# Substitutions in a minibinder against an ester cyclase from Halobacteria

Target sequence: MTDNKALVRRDPEEVWTDGDLDAIDEIFAEGFVLHDPSAGDDLRGRDEYREYVETYREAFPDVEYEVEAAVAEGETVALRYTARGTHEGSFMGLEPTGDRVSVSGMEMYRVEDGTIAELWTSYDALGLFQELGVVPPLEELGEESTAD

Starting binder sequence: SERTLEELLAEARRRLQEFPPDSEFGEIARQQYEQAEQEYYASGESNPVVEAFLRQHLETLLSMLEAHQQ

Predicted starting complex, target first:
């Protein structure tokens, strides 16, 4: 018996938090797709997802996901989470800062035949880069007093 | 053509209004929207880097909403 919430939770808990990248082969479909409309290129297949995870875990080797809510609707599972980690490796050209960061996000998974077939993700990248000190605080840039 | 941040916010808000108030998925998605909205209004006039991050956040949220609501 497959519980879609239990299957999907293995991604943040085993793949990301525990760093068990071999679990990707068990829980993700061979034809898996991570949709990323902002980059223009979807991420396709288990190997590309493994590389994606490795990029983040290299930068934040102690990353921990806390799943705060999980909702199943048919084939779909949505998670809300907070991910926390320490910036200890290179991340998108930024040398490690040593800062502890916390970022919230939402993921939507589509499960098909007992494996994850599709993933959508939306997280607070702006907040993350502000915590890392590379994007200025919004107070100076965001204080437009003329809005009526 | 590229939508403005205001247009992306408006479209996301419109799609979120299609969920019933007791929708658990809608509640989770609204929390993501509200975070992005707060950052947008706090910026007032965003610099290009802030704008790029907010655009990415809103576009990924919209992609998720569109997929769910089809």
């Amino acid at each position: 018996m497959t519980d879609n919430k239990a299957l999907v939770r293995r991604d943040p808990e085993e793949v990301w938090t525990d760093g068990d990248l071999d679990a990707i082969d068990e829980i993700f479909a061979e034809g898996f797709v991570l949709h990323d409309p902002s980059a223009g290129d979807d991420l396709r297949g288990r190997d590309e997802y493994r590389e994606y995870v490795e990029t983040y875990r290299e930068a934040f080797p102690d990353v921990e996901y806390e799943v705060e809510a999980a909702v199943a609707e048919g084939e779909t599972v949505a998670l809300r989470y907070t991910a926390r980690g320490t910036h200890e490796g290179s991340f998108m050209g930024l040398e490690p800062t040593g800062d502890r960061v916390s970022v919230s996000g939402m993921e939507m998974y589509r499960v098909e035949d007992g494996t994850i077939a599709e993933l959508w993700t939306s997280y607070d990248a702006l907040g993350l880069f502000q915590e890392l000190g590379v994007v200025p605080p919004l107070e100076e840039l965001g204080e437009e007093s003329t809005a009526d | 053509s590229e939508r403005t941040l205001e247009e992306l916010l408006a479209e996301a808000r419109r799609r979120l209004q299609e969920f019933p108030p007791d929708s658990e998925f809608g509640e989770i998605a609204r929390q993501q929207y509200e975070q992005a909205e707060q950052e947008y209004y706090a910026s007032g006039e965003s610099n290009p880097v802030v704008e790029a991050f907010l655009r990415q956040h809103l576009e990924t949220l919209l992609s998720m909403l569109e997929a769910h609501q089809q």

All structures and effects on binding described here came from computational prediction, not from experiments.

## Helix 3 and the end of helix 2

Binding after the binder substitutions Phe53→Ile/Met64→Ala was predicted to be weaker than for the starting design. Both positions lay in helix 3. Ile53 kept the contacts with target Ala125, Leu126 and Phe129 but lost Val135. Ala64 still met target Met108 and Trp120, but no longer reached Met106, Glu107 or Thr121. Smaller side chains probably left hydrophobic surface uncovered, though neither substitution could be blamed individually.

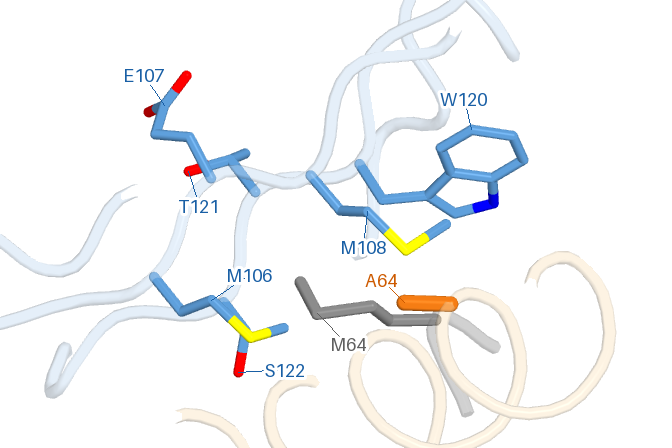
Met64→Ala near target Met106, Met108 and Trp120, with the old side chain in gray, the new one in orange and target residues in blue. The close-ups each come from a single predicted structure, whose polar contacts are dashed; only those that persist from model to model count as bonds in the text.

The next mutant carried Ser43→Gln in helix 2, and the computed outcome was essentially no change. Both side chains only grazed target Leu138, Leu141 and Gly142. Binder Asn47 lost its contact with target Leu141, apparently at little cost. The starting design remained the current lead.

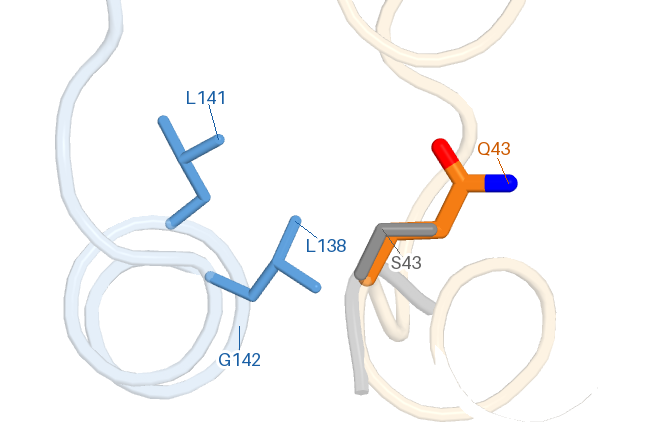
Ser43→Gln with target Leu138, Leu141 and Gly142.

After Ala42→Gly, the binder showed parity with the current lead in predicted affinity. The alanine methyl had rested against target Leu138, whereas glycine merely brushed Leu138 and Gly142. This small contact seemed dispensable, but removing it offered no reason to keep the mutant.

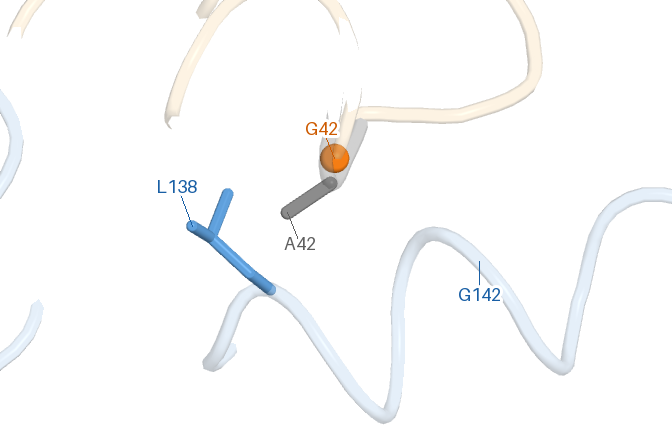
Ala42→Gly with target Leu138 and Gly142.

## The face of helix 2 opposite the target's strands

On this prediction, Gln32→Phe/Ser46→Pro made binding much weaker. Gln32 had hydrogen-bonded to target Arg80 and the backbone of Ser122. Phenylalanine could form neither bond, although it still lay against target Gly105 and Met106. Pro46, in the binder's loop, gave up a faint contact with target Leu141. A bulky ring in a partly polar site, or a loop constrained by proline, could have been responsible.

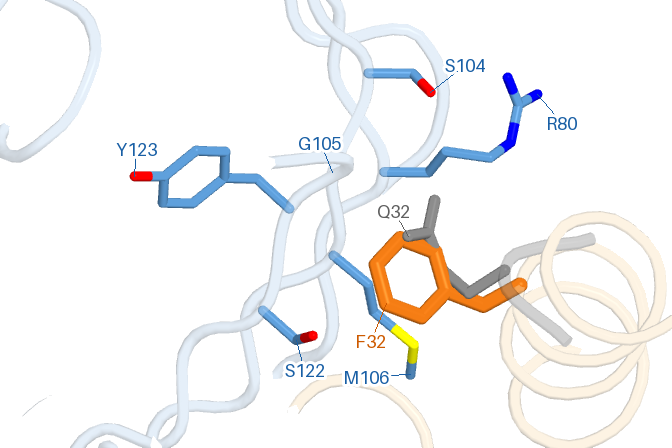
Gln32→Phe with target Arg80, Gly105, Met106 and Ser122.

Modelled binding deteriorated sharply after Phe25→Tyr/His68→Glu. Tyr25 retained the phenylalanine's contacts with target Ala78, Met106 and Met108, but brought a hydroxyl to that nonpolar patch. Near the end of helix 3, His68 had hydrogen-bonded to target Glu73. Glu68 bonded to target Thr76 instead and placed its negative charge close to that of Glu73. Repulsion was a plausible cause, although the tyrosine may have contributed.

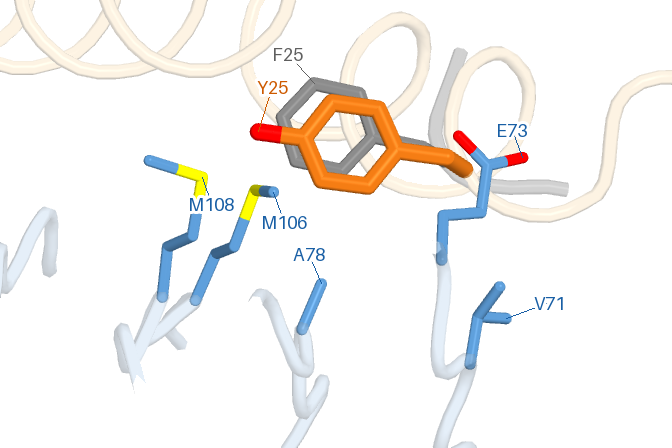
Phe25→Tyr with target Ala78, Met106 and Met108.

Binding after Phe25→Met/Ser63→Ile was also computed to be far weaker. Met25 kept target Ala78 but shifted from Met106 and Met108 toward Val71, Glu73 and Thr76. In helix 3, Ile63 lost the serine's contact with target Pro37 and scarcely reached Trp120. A flexible chain may have covered the target's methionines less well than a flat ring, but the pair of substitutions left that uncertain.

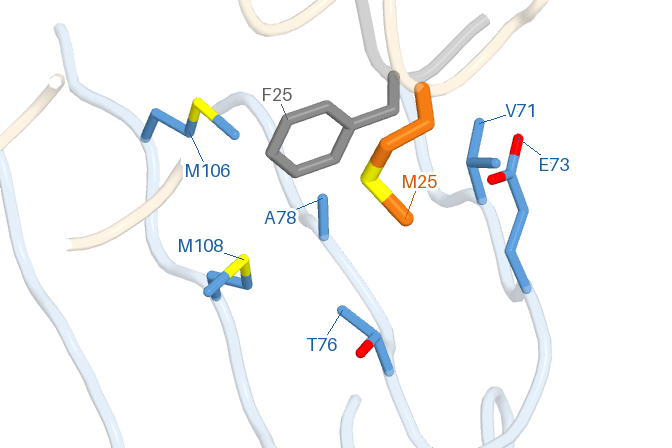
Phe25→Met with target Val71, Glu73, Thr76, Ala78, Met106 and Met108.

With Gln32→Ser/Tyr41→Arg, the predicted outcome was no appreciable change, and the starting design stayed the current lead. Ser32 lost the hydrogen bonds to target Arg80 and Ser122 and touched only Met106. Position 41 had no stable target contact as either residue. The glutamine's bonds therefore appeared expendable, suggesting that the earlier Phe32 mutant had suffered more from its ring or the accompanying proline.

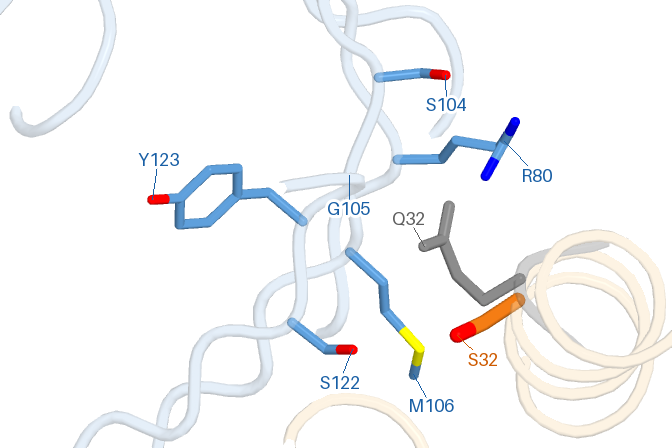
Gln32→Ser with target Arg80, Met106 and Ser122.

## Helix 3 and the loop before it

After Phe53→Trp, the binder showed a large loss in predicted affinity. The indole still met target Leu126, Phe129 and Val135, but not Ala125. Farther along the helix, binder Gln56 and His57 lost their contacts with target Ser38 and Tyr123, respectively. The wider ring system probably fitted this hydrophobic site poorly and disturbed the seating of helix 3.

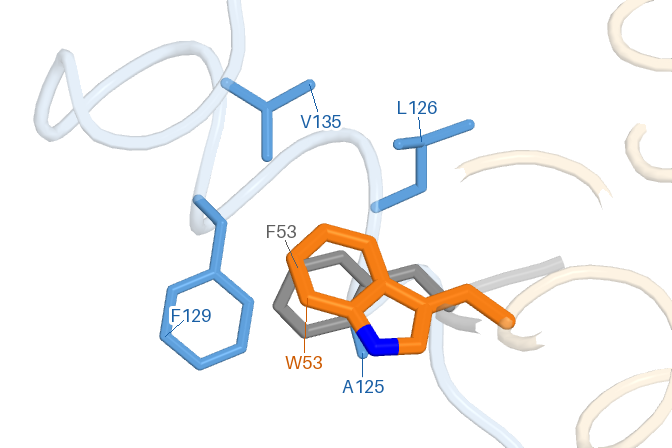
Phe53→Trp with target Ala125, Leu126, Phe129 and Val135.

According to the model, Asn47→Ser made binding no different. The asparagine, in the binder's loop, had leaned against target Leu141, while the shorter serine made no lasting contact. As the Ser43→Gln mutant had suggested, this contact seemed to matter little. The substitution was not kept.

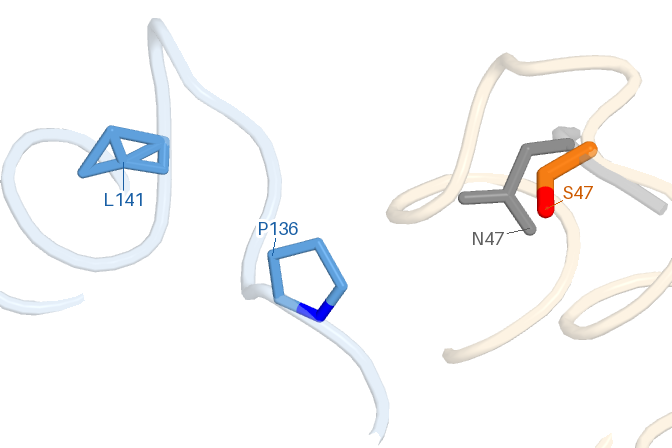
Asn47→Ser with target Pro136 and Leu141.

Predicted binding deteriorated greatly after Gly44→Ser/Met64→Arg, and the binder adopted a different pose. Loop position 44 stayed clear of the target. Arg64 left the methionine's site around target Met106, Met108 and Trp120, instead forming a salt bridge with Asp124 and touching Leu126. The largely hydrophobic site probably could not accommodate a charge, although an effect of replacing the loop glycine was not excluded.

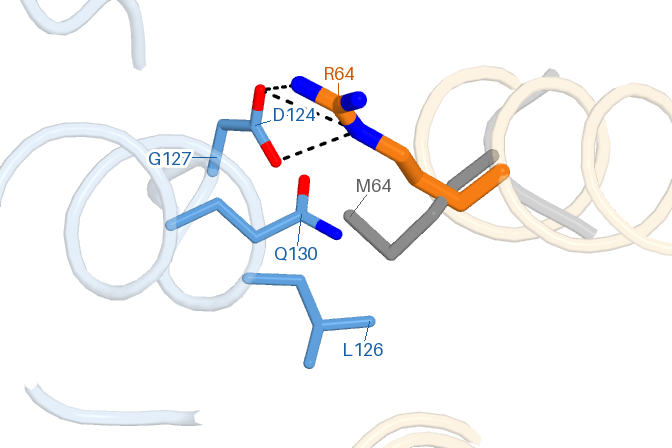
Met64→Arg with target Asp124 and Leu126, the old binder laid onto the new pose.

## Around target Arg80 and Asp124

Binding after Gln32→Glu was predicted to be stronger. The hydrogen bond to target Arg80 became a salt bridge, and the contacts with Gly105 and Met106 persisted. Position 32 no longer bonded to the backbone of target Ser122, but binder Leu61 gained a backbone hydrogen bond to that residue. Glutamate probably suited the site by offering a complementary charge with nearly the same shape as glutamine. This mutant became the current lead.

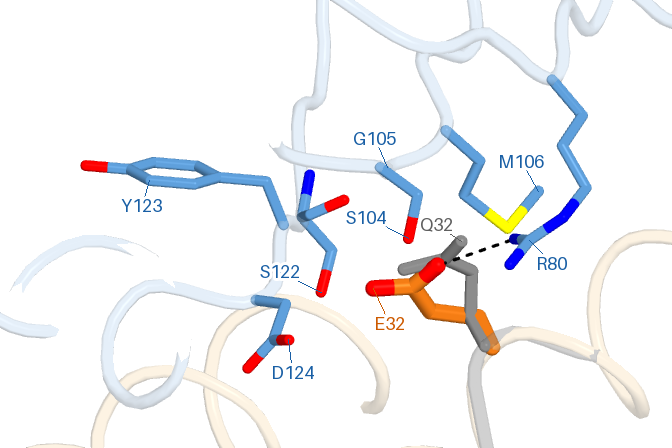
Gln32→Glu with target Arg80, Gly105, Met106 and Ser122.

Gln35→Glu/Phe53→Tyr was then introduced, and the computed outcome was about the same as for the current lead. In helix 2, Glu35 exchanged a hydrogen bond to target Asp124 for a salt bridge with Arg80 and a hydrogen bond to Ser104. Tyr53 kept the phenylalanine's partners, added target Pro136, Leu138 and Leu141, and hydrogen-bonded to the Pro136 backbone. Binder Asn47 and Ser63 lost their contacts. The broader interactions brought no net benefit, and neither substitution was carried forward.

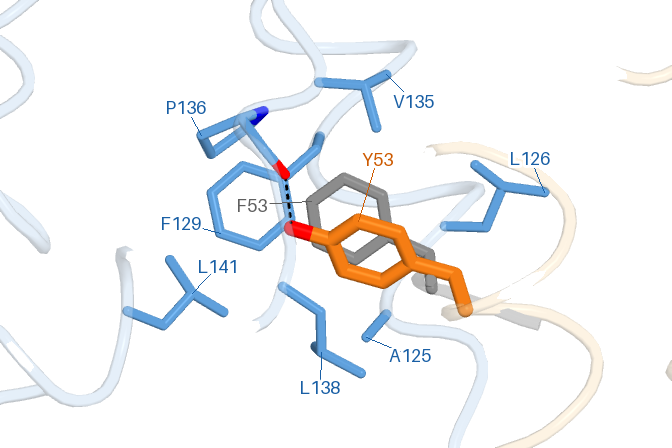
Phe53→Tyr with target Ala125, Leu126, Phe129, Val135, Pro136, Leu138 and Leu141.

After Gln35→Tyr, the binder showed a large loss in modelled affinity relative to the current lead. Tyr35 lay against target Ser104 and gave up the bond to Asp124. The hydrogen bonds linking binder His57, Thr60 and Leu61 to target Ser122 also vanished. Since the Glu35 mutant had tolerated losing the Asp124 bond, the likelier explanation was that the rigid ring disturbed the fit of neighbouring helix 3.

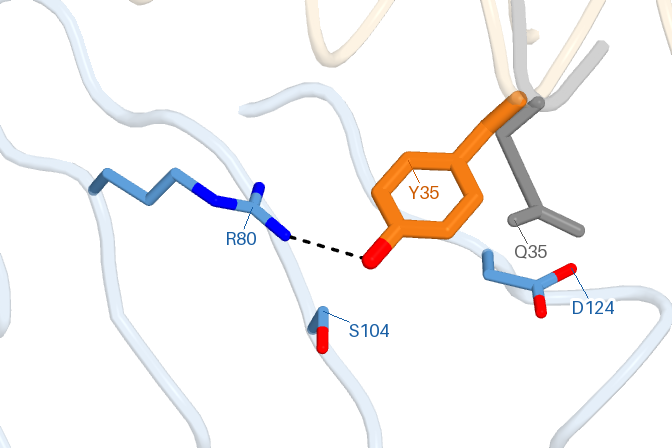
Gln35→Tyr with target Arg80, Ser104 and Asp124.

## The C-terminal part of helix 3

On this prediction, Met64→Glu made binding far weaker. The model could not place the binder reliably, so no new contacts could be assigned. Methionine had nestled among target Met106, Glu107, Met108, Trp120 and Thr121, where burying a carboxylate would probably be costly. Together with the Arg64 mutant, this suggested that the site disfavored charge of either sign.

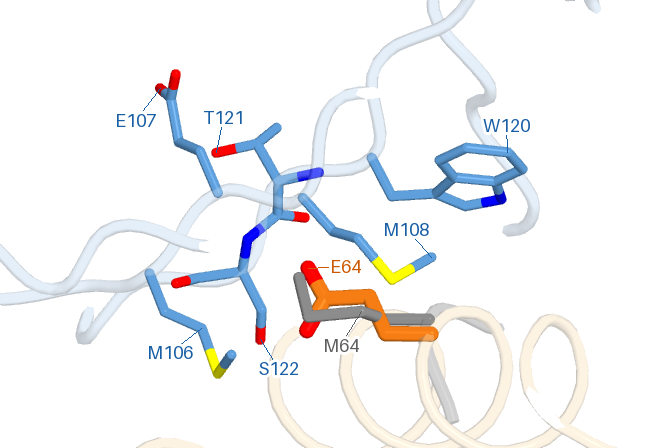
Met64→Glu with target Met106, Glu107, Met108 and Trp120, the mutant laid onto the earlier design's pose.

Predicted binding improved after Met64→Ile/His68→Lys. Ile64 lost target Glu107 but preserved nonpolar contact with Met106, Met108, Trp120 and Thr121. Lys68 replaced the histidine's hydrogen bond to target Glu73 with a salt bridge and still touched Met108. That charge pairing was consistent with the poor showing of the Glu68 mutant, but the gain could not be assigned to either substitution alone. Both joined Glu32 in the current lead.

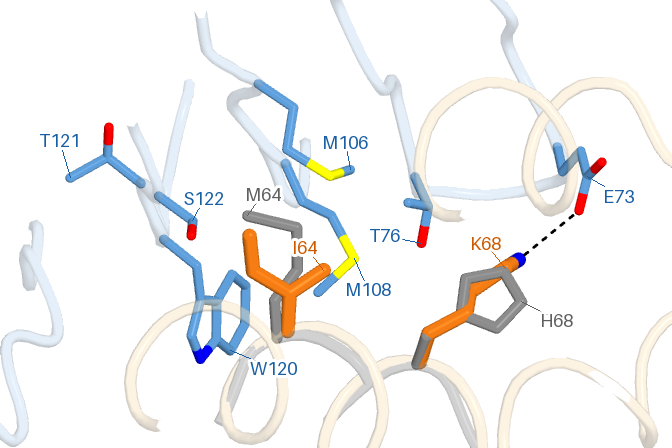
Met64→Ile/His68→Lys with target Glu73, Met106, Met108, Trp120 and Thr121.

Binding after Thr60→Gly was computed to be about the same. Threonine had touched target Pro37 and hydrogen-bonded to Ser122, whereas glycine only skimmed that surface. A new hydrogen bond between binder Gln56 and target Tyr123 may have compensated, or the threonine may simply have contributed little. The current lead kept Thr60.

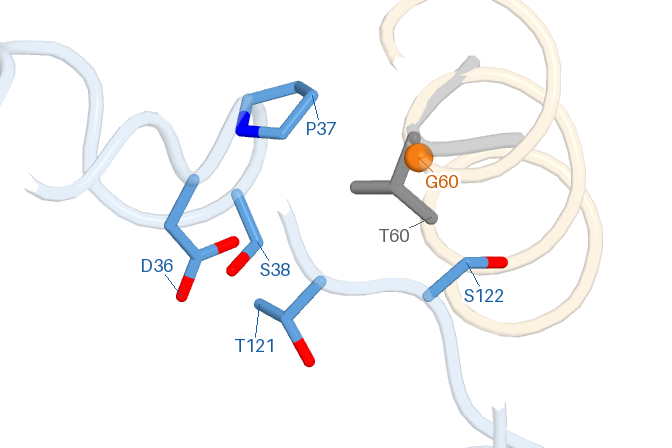
Thr60→Gly with target Pro37, Thr121 and Ser122.

## Helix 2 over target Met106

With Ile28→Met, the predicted outcome was no real change. Methionine preserved the contacts with target Ala69, Ala78, Arg80 and Met106, and extended to Val71 and Leu79. Either hydrophobic side chain appeared adequate here, with the extra reach perhaps offset by greater flexibility. Ile28 was retained.

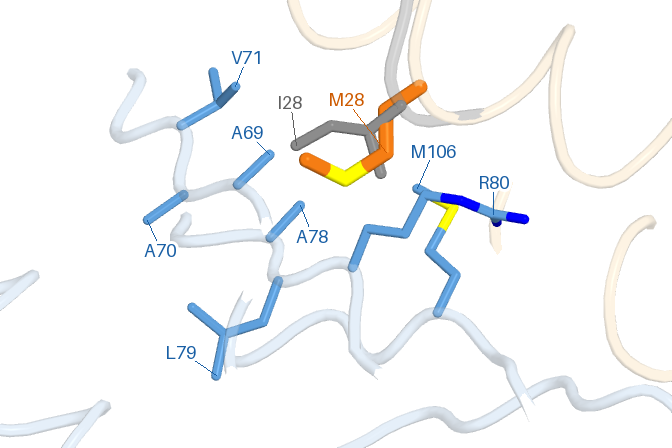
Ile28→Met with target Ala69, Val71, Ala78, Leu79, Arg80 and Met106.

After Ala29→Asn, the binder showed a large loss in predicted affinity, and the mutant was set aside. Asn29 touched target Met106, just as alanine had, so its own contacts did not explain the result. Elsewhere, binder Ile28 lost target Ala69, Glu32 lost Gly105, and Phe53 lost Val135. A larger, polar side chain against methionine may have shifted helix 2, and asparagine is also a poorer helix former.

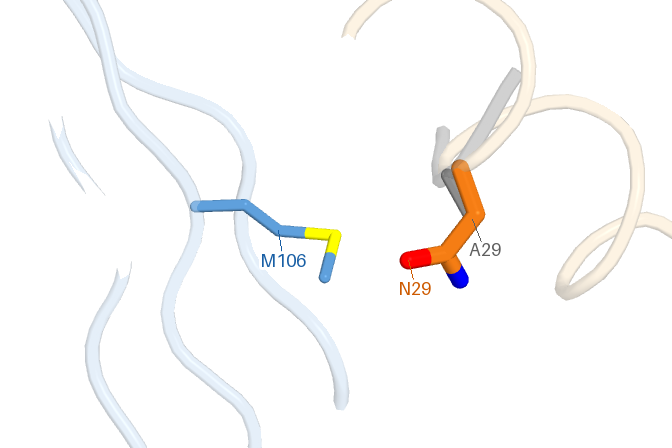
Ala29→Asn with target Met106.

## The resulting design and what the target favored

The best design carried Gln32→Glu/Met64→Ile/His68→Lys. It was predicted to bind far better than the starting design, with a confidently modelled interface.

Final binder sequence: SERTLEELLAEARRRLQEFPPDSEFGEIARQEYEQAEQEYYASGESNPVVEAFLRQHLETLLSILEAKQQ

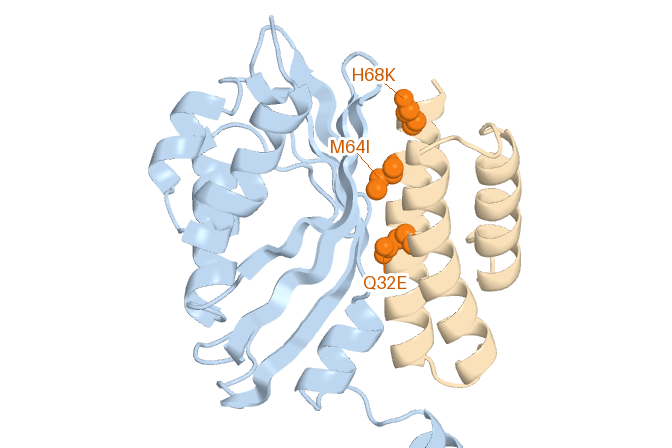
The whole final complex, with the target in pale blue, the binder in pale orange and side chains that differ from the start as orange spheres.

The predictions favored hydrophobic coverage of the target's strands around Ala78, Met106, Met108 and Trp120. On the binder, that meant phenylalanine at 25, isoleucine or methionine at 28, a small alanine at 29, and isoleucine or methionine at 64. The patch formed by target Ala125, Leu126, Phe129 and Val135 suited phenylalanine at binder position 53, with tyrosine tolerated alongside Glu35.

Complementary charges were favored beside these patches: binder Glu32 near target Arg80, and binder Lys68 against target Glu73. The Glu32 salt bridge did not appear in the final model, and Lys68 was only tested with Ile64, so both explanations remained tentative. Binder positions 41, 42, 43, 47 and 60 accepted the substitutions tried with little predicted effect.

The clearest things to avoid were charge at binder position 64, tryptophan at 53, tyrosine at 35 and asparagine at 29. Paired substitutions also cautioned, less directly, against an acid at 68, phenylalanine at 32, replacing Phe25, or shrinking 53 and 64 together. Overall, the predictions favored side chains matched to the target in size and charge over those that merely added contacts.